Editing a Minibinder Against a Mucilaginibacter Transposase-like Protein

The starting design was a 68-residue minibinder whose two helices lay against a largely helical site on a transposase-like protein from Mucilaginibacter. All structures, and all judgments of whether an edit strengthened, weakened or preserved binding, were computed rather than measured.

Target sequence: MDNSEEKEQAIKEYLAGGTTLRKLGLKYGYSFTTVGRWVMAGKKEQDKLQLLQASKLAVQAQEAMPTEVKELQKALRDSRLTICLLEAMIEISDEQFGTDIRKKAGTRPS

Starting binder sequence: DEKIEILIKFLSFRLKFTEIADEILDAIEKSSKNGGESEKKSEKFLRPFEKVDKIFDKILKRLIKMLQ

A model of the two together, with the target as the first chain:
């Protein structure tokens, strides 16, 4: 294995995880900083690819969801927020006036 | 959706971190008086870089798990 092949293998091993720059230096017979310089270029490329892959997933998630479903999901979130606000207002009113508005609205225990 | 957006922001930050780290290594090599000085300074920088990068790996694993 020539120097170029060792460099590529060391980069792949580091990016796969489970090792350190020092361990790779000892394995391939190179200094800590030499392996570090090799890995830095590979890390930049891996970081770029991971970002592109995540961006692709974000686009695919939007395209896989019809516009009508997106509008319904937004409406559901807005409705949930409105319900949460109304419930907080009822709780504040109940505390302030000593009432239990929802139980007075005809709830039936068992 | 929101989880993918958090992942993208983290990966963007990580890429910038790695780009800046590469620039620092280049600056160390260019500003050093000799190879011995360059090696010492590069090692002093690469040790903490590797520790932070491994923490970023752990964060990434958690973010990917959240997407599942």

The binder's first helix followed the target from Ala58 back to Met40, mixing nonpolar contacts with salt bridges to target Asp47 and Lys44. Its second helix covered target Phe32 and Thr33 and reached Tyr14, Thr19 to Leu21, and Lys43. Each round edited the best design so far, called the parent, and was judged against it.

Round 1 introduced Asp22Met/Leu60Ala, and the modelled interface deteriorated. In the first helix, binder Asp22 had rested against target Met40 and formed a salt bridge with Lys44. Methionine kept the Met40 contact but had no charge to offer the lysine. In the second helix, Ala60 lost a glancing contact with target Gln50. The missing salt bridge was a plausible cause, though neither edit was tested alone.

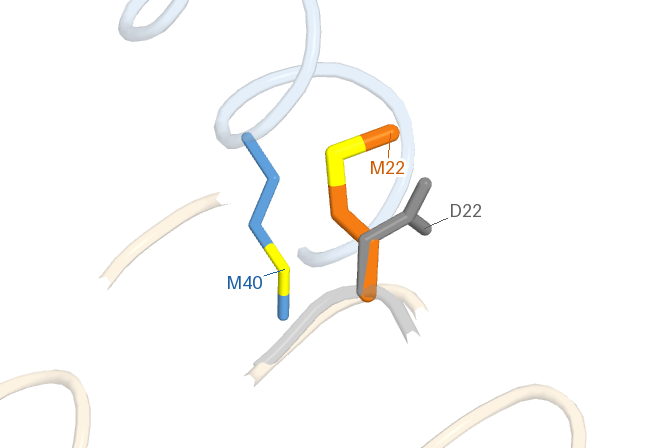
Binder Asp22Met is shown beside target Met40, with the old side chain gray, the new one orange and the target residue blue. Throughout, dashed lines are the polar contacts of just the one model drawn; a bond that most other predictions lack is treated as absent in the text.

Round 2, Thr18Val/Ile24Thr, brought a predicted loss. Binder Thr18 had lain against target Lys43 and Lys44 while hydrogen bonding to Asp47. Valine, similar in shape but lacking the hydroxyl, touched Met40 and Lys44 and gave up that bond. Binder position 24 made no lasting target contact in either form, so the hydroxyl seemed the likelier explanation.

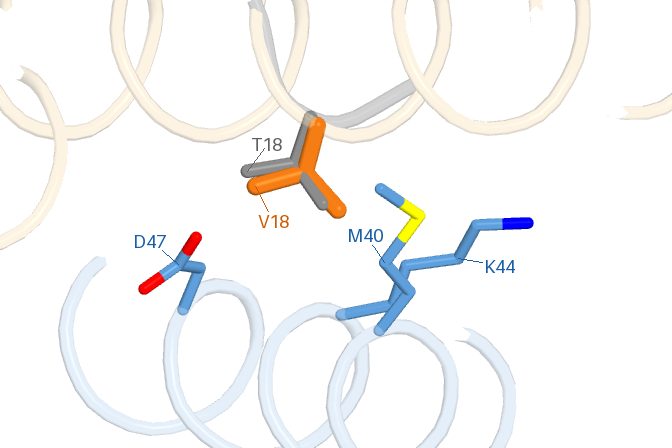
Binder Thr18Val is shown with target Met40, Lys44 and Asp47.

In round 3, Glu19Met/Leu60Phe left predicted binding about the same, and the parent stayed. Binder Met19 lost the glutamate's contact with target Lys44, while Phe60 settled against target Gln50, which leucine had only grazed. The effects may have cancelled, or both may have been small.

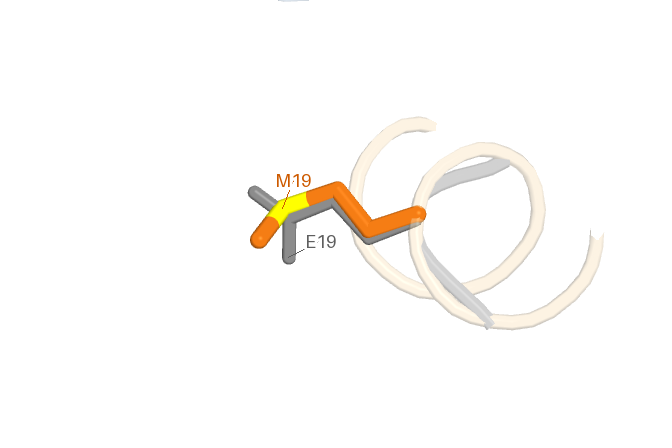
Binder Glu19Met is shown with no target residue near enough to draw.

Round 4 tried Leu46Trp/Lys54Leu, with a large predicted loss. In the second helix, binder Leu46 had fitted against target Phe32, Thr33 and Gly36, and Lys54 had hydrogen bonded to the backbone of target Thr19. The variant could not be placed reliably, so its contacts were unknown. Tryptophan may have been too bulky for that spot, and a leucine side chain could not replace the lysine's hydrogen bond.

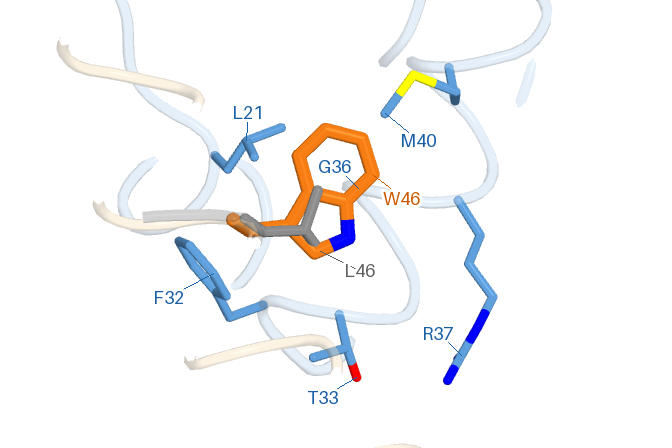
Binder Leu46Trp is overlaid on the parent's pose near target Phe32, Thr33 and Gly36.

The edits of round 5, Asp53Glu/Leu60Asn, were expected to reduce affinity. Binder Asp53 had formed a salt bridge with target Lys43, whereas glutamate, with the same charge and one more methylene, scarcely met it. Binder Asn60 also lost the light touch on target Gln50. This suggested that the salt bridge depended on side-chain length as well as charge.

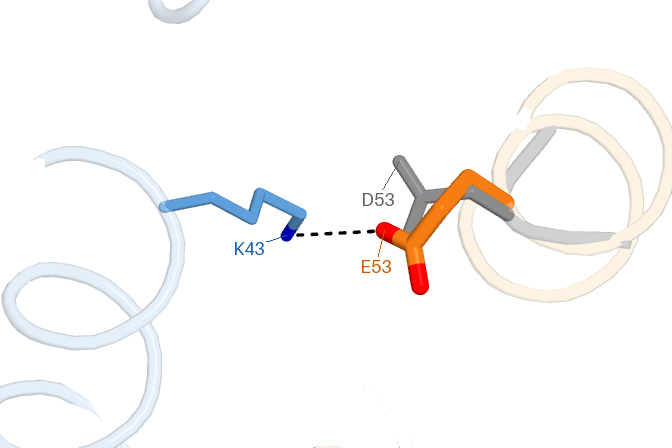
Binder Asp53Glu is shown beside target Lys43.

With Glu50Ile/Asp53Glu in round 6, the modelled interface deteriorated. Binder Glu50 had nestled among target Tyr14, Thr20 and Leu21, hydrogen bonding to the tyrosine and to the Leu21 backbone. Isoleucine retained only a nonpolar contact with Leu21. Binder Glu53 again missed the salt bridge to target Lys43, and binder Thr18 lost its bond to Asp47, so several polar losses could have contributed.

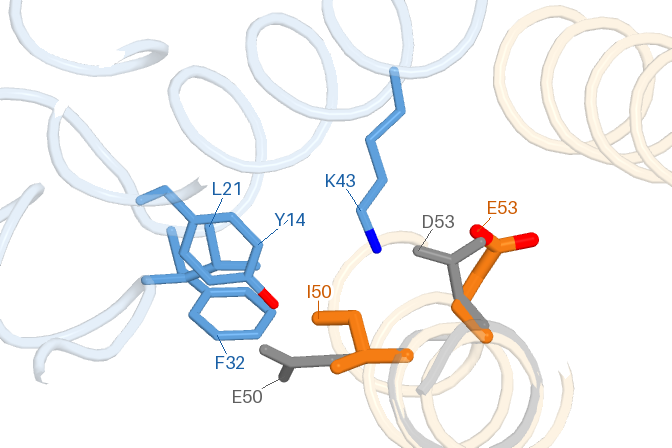
Binder Glu50Ile/Asp53Glu is shown with target Tyr14, Leu21, Phe32 and Lys43.

Round 7 combined Ile8Leu/Leu46Glu/Glu50Arg/Leu60Ala and was expected to reduce affinity greatly. No trustworthy binding arrangement emerged. Binder Glu46 put a charge where leucine had covered target Phe32, and Arg50 replaced a hydrogen-bond acceptor near target Leu21 with a longer, positive donor. Either could have been disruptive, although the edits at binder position 8, beside target Ala54, and position 60 could not be excluded.

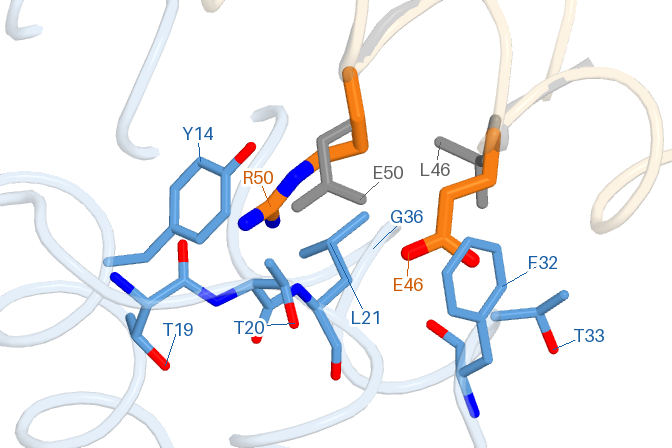
Binder Leu46Glu/Glu50Arg is overlaid on the parent's pose near target Tyr14, Leu21, Phe32 and Thr33.

Round 8 made Leu46Asn/Arg47Trp, and the predicted loss was large. Both original binder residues had touched target Phe32, but the variant's position was too uncertain to read. Removing binder Arg47 from beside the like-charged target Arg22 did not rescue it. Bulky, charged and polar replacements for binder Leu46 had now all accompanied severe losses, suggesting a need for a moderate nonpolar side chain, though each came with other edits.

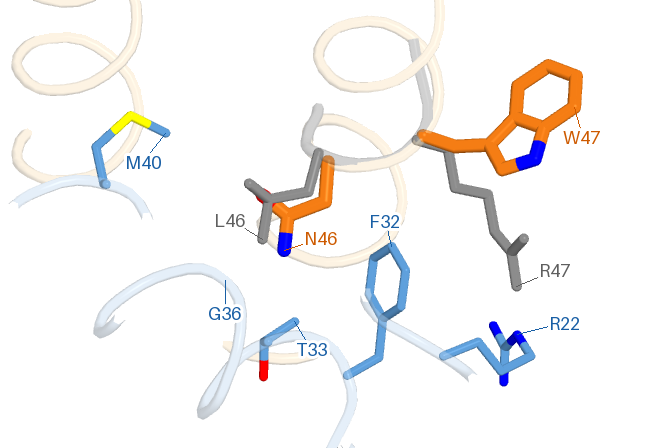
Binder Leu46Asn/Arg47Trp is overlaid on the parent's pose near target Arg22, Phe32 and Thr33.

In round 9, Leu7Val/Leu15Phe/Glu39Ile/Glu43Asp produced a predicted loss. The binder's shorter Val7 no longer reached target Ala54, and Ile39 could not make glutamate's hydrogen bonds to target Ser31 and Thr33. Binder Phe15 added target Lys44 to its neighbours Asp47 and Lys48, while Asp43 stayed against target Phe32. The whole binder also shifted, making the cause hard to locate.

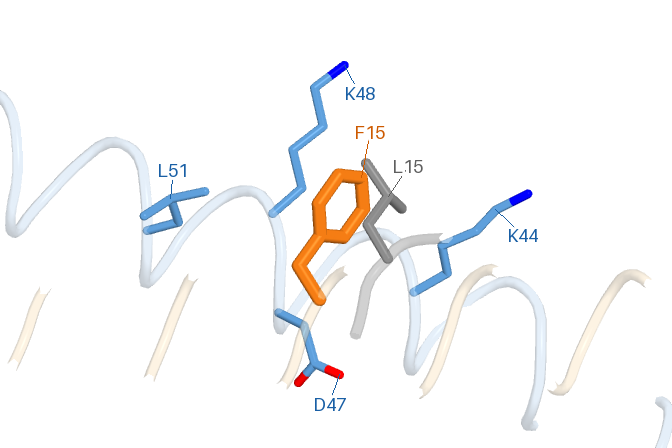
Binder Leu15Phe is shown among target Lys44, Asp47, Lys48 and Leu51.

Round 10 introduced Leu7Met/Arg14Thr/Asp22Met/Glu50Trp, and the modelled interface deteriorated sharply. There was no dependable structure to inspect. Besides altering the residue facing target Ala54, the edits removed the charges that had paired with target Asp47 and Lys44 and the carboxylate that had bonded to Tyr14 and Leu21. Losing so much polar complementarity at once probably contributed.

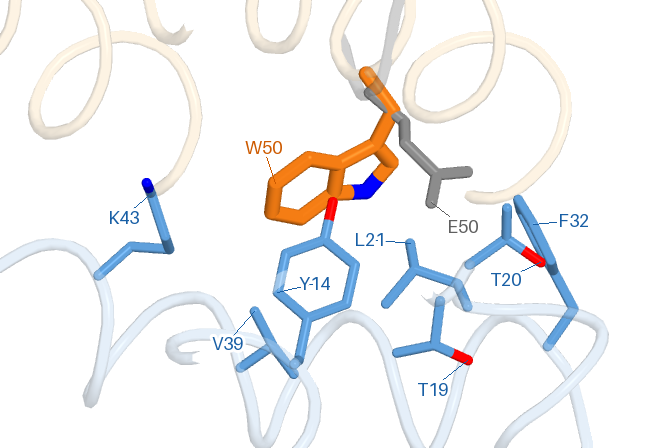
Binder Glu50Trp is overlaid on the parent's pose near target Tyr14, Thr19, Thr20 and Leu21.

Round 11, Glu19Gly/Arg47Asn, was expected to reduce affinity. Binder Gly19 lost contact with target Lys44. Binder Asn47 still touched target Phe32 and no longer set a positive charge near Arg22, so the contacts explained the result poorly. Glycine's flexibility may have destabilized the first helix.

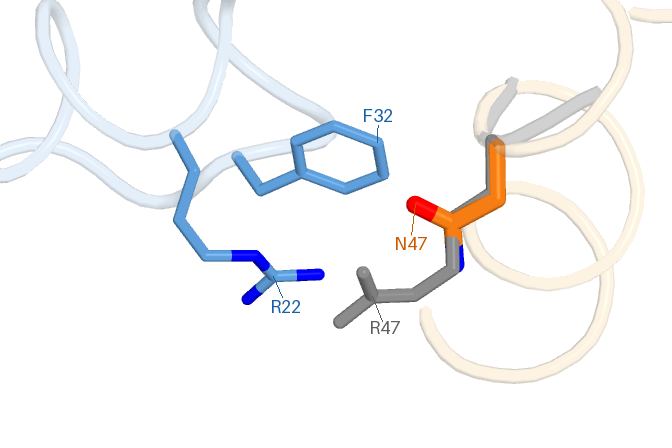
Binder Arg47Asn is shown with target Arg22 and Phe32.

Round 12 tried Arg14Gln/Phe49Trp, and the modelled interface improved. Binder Arg14 had formed a salt bridge with target Asp47 but sat close to the positive Lys43. Glutamine stayed against Asp47 without either charge interaction. In the second helix, binder Phe49 had touched only target Met40, whereas the larger tryptophan also reached Tyr14 and Val39. The hydrogen bond to target Tyr14 passed from binder Glu50 to Asp53. Broader packing, reduced repulsion or both could have helped, and both edits were carried into the new parent.

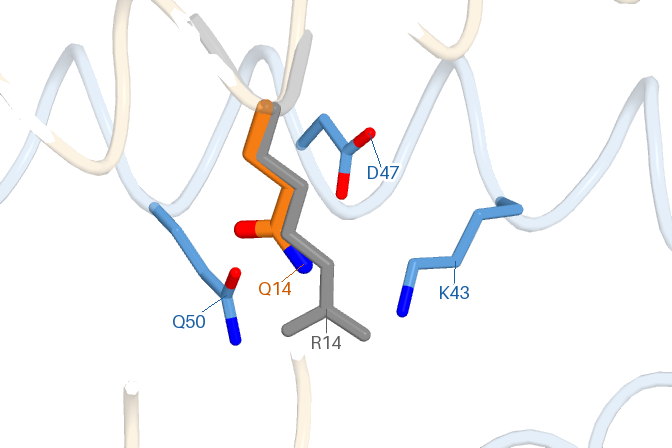
Binder Arg14Gln is shown with target Lys43, Asp47 and Gln50.

In round 13, Lys9Glu/Leu15Val/Trp49His/Lys58Met gave a large predicted loss. The variant found no reliable placement. In the parent, binder Lys9 had touched target Leu81, and Lys58 had met target Ile92 and hydrogen bonded to Gln96. The edits changed both charges, shortened binder residue 15 beside target Asp47 and Lys48, and put a smaller, more polar ring at position 49. Any of these might have mattered.

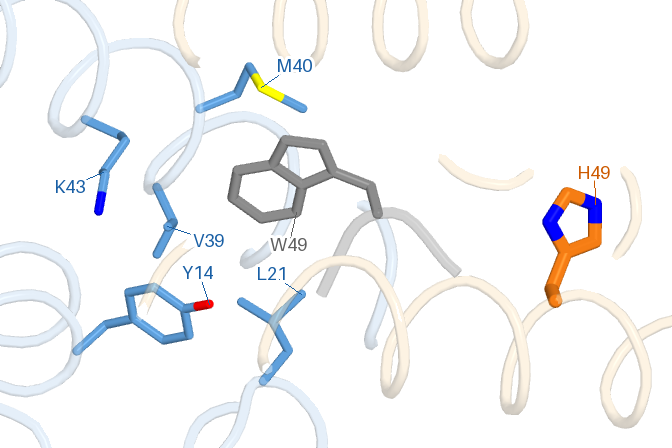
Binder Trp49His is overlaid on the parent's pose near target Tyr14, Val39, Met40 and Lys43.

Round 14 made Ile20Asn/Ser42Gly, with essentially no change in expected affinity, and the parent was retained. Binder position 20 had no persistent target contact before or after. Binder Gly42 only brushed target Thr33, where serine had rested, but the binder shifted and its Glu39 gained hydrogen bonds to the backbone of target Phe32 and Thr33. These may have compensated.

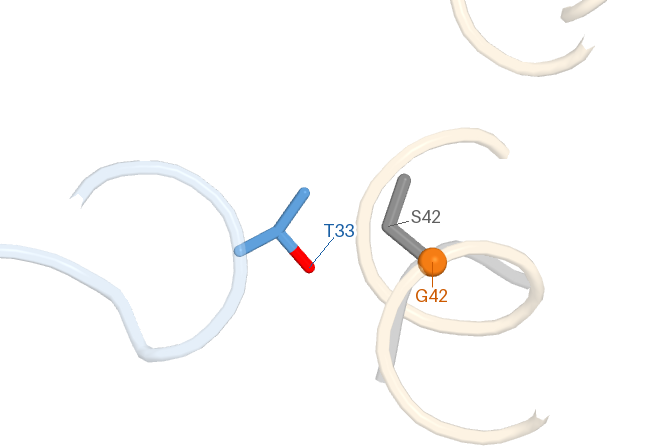
Binder Ser42Gly is shown beside target Thr33.

Round 15, Ile4Leu/Leu11Gln, ended in a predicted loss. Binder residue 4 still met target Leu57 and Ala58, and residue 11 still met target Gln50 and Leu51, so these contacts offered little explanation. A polar amide may have suited Leu51 less well than leucine had. Farther away, binder Asp53 stopped leaning against target Tyr14.

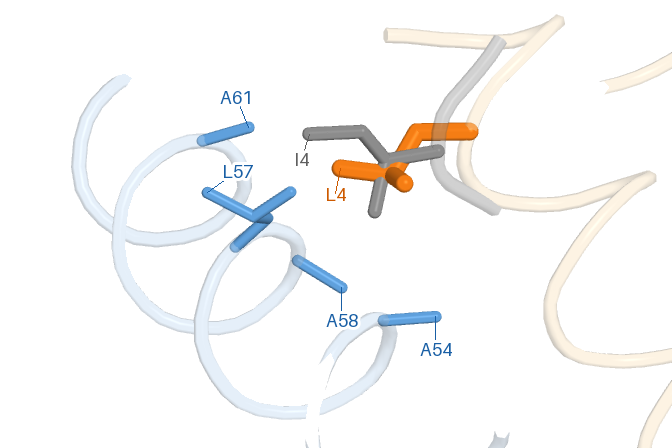
Binder Ile4Leu is shown with target Ala54, Leu57, Ala58 and Ala61.

With Phe10Glu/Leu11Met/Glu19Arg/Phe45Leu in round 16, the modelled interface deteriorated severely. The new contacts could not be determined. Binder Phe10 and Phe45 had only skimmed target Leu85 and Met40, respectively, but might have supported the binder's own fold. Arg19 also brought a positive charge to a position facing target Lys44, and Met11 altered the side chain that had met target Gln50 and Leu51.

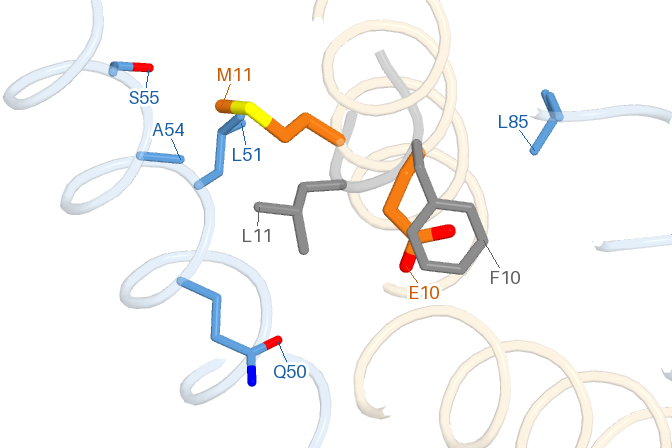
Binder Phe10Glu/Leu11Met is overlaid on the parent's pose near target Gln50, Leu51, Ala54 and Leu85.

Round 17 combined Leu25Met/Ser38Ala/Asp53Ser/Leu60Ala, for a predicted loss. Binder Ser53 gave up aspartate's salt bridge to target Lys43 and hydrogen bond to Tyr14. Binder Met25 reached target Met40 as well as Arg37, while neither new alanine engaged the target. Fresh salt bridges, from binder Glu43 to target Arg22 and binder Asp57 to target Lys43, were apparently not enough. Every replacement of Asp53 had accompanied a loss, though never in isolation.

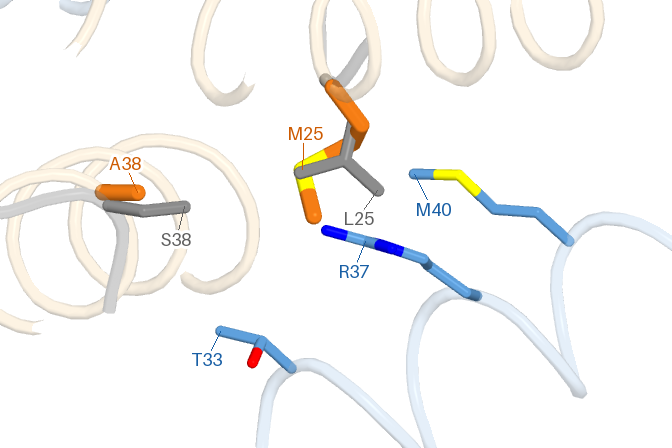
Binder Leu25Met/Ser38Ala is shown with target Thr33, Arg37 and Met40.

The edits of round 18, Gln14Lys/Glu19Ile/Ile20Asn/Ile24Thr, were expected to enhance affinity and were all kept. Binder Lys14 restored a salt bridge to target Asp47 despite the nearby Lys43, and Ile19 lay against target Lys44, as glutamate had. Binder positions 20 and 24 remained off the interface. Elsewhere, binder Asp57 gained a salt bridge to target Lys43, while binder Trp49 and Asp53 lost packing against target Val39 and Tyr14, respectively. The added charge pairs were a plausible source of the gain, but no single edit could be credited.

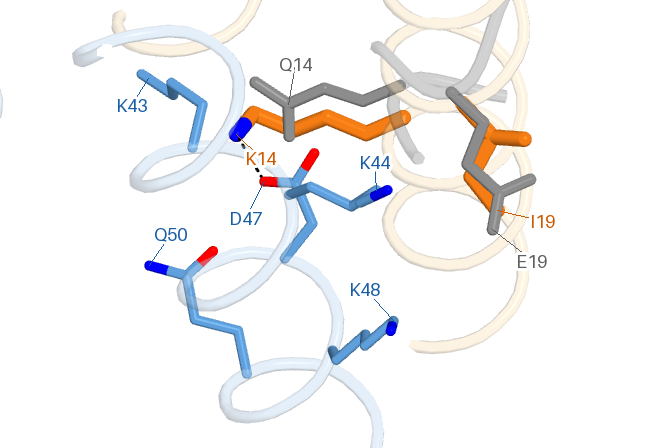
Binder Gln14Lys/Glu19Ile is shown with target Lys43, Lys44, Asp47, Lys48 and Gln50.

The design from round 18 was the best overall, with a large predicted gain over the start and a confidently modelled interface. Its net edits were Arg14Lys/Glu19Ile/Ile20Asn/Ile24Thr/Phe49Trp.

Final binder sequence: DEKIEILIKFLSFKLKFTINADETLDAIEKSSKNGGESEKKSEKFLRPWEKVDKIFDKILKRLIKMLQ

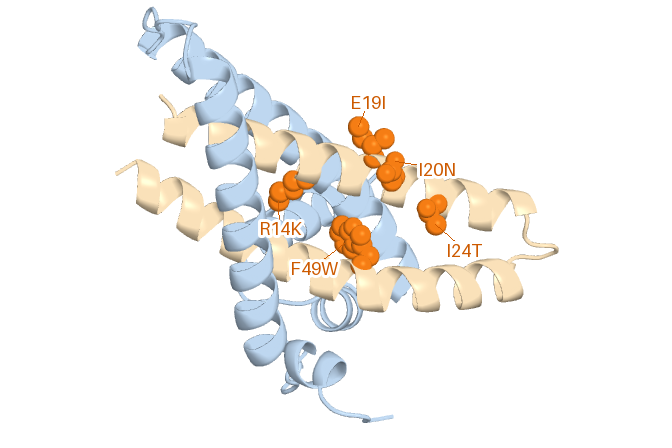
The final complex is shown with the target pale blue, the binder pale orange and the side chains that differ from the start as orange spheres.

Along the binder's first helix, the predictions favored nonpolar side chains at positions 4, 7, 8, 11 and 15, facing the target stretch from Asp47 to Ala58. The target's charged patch was best met by specific polar partners: binder Lys14 and the Thr18 hydroxyl for target Asp47, and binder Asp22 for target Lys44. Binder Ala21 and Leu25 helped cover target Met40.

Along the second helix, the predictions favored leucine at 46 against target Phe32, Thr33 and Gly36, and a large aromatic ring at 49 against target Met40. Carboxylates supplied much of the rest: binder Glu39 for target Ser31 and Thr33, Glu50 for the target's Leu21 backbone, and the short Asp53, joined by Asp57, for target Lys43.

Because edits always came in groups, these preferences remained inferences. The predictions argued most consistently against replacing binder Leu46, Glu50 or Asp53, and also against stripping the polar groups from binder positions 18 and 22. Overall, they favored close nonpolar packing bordered by polar side chains of suitable charge and length.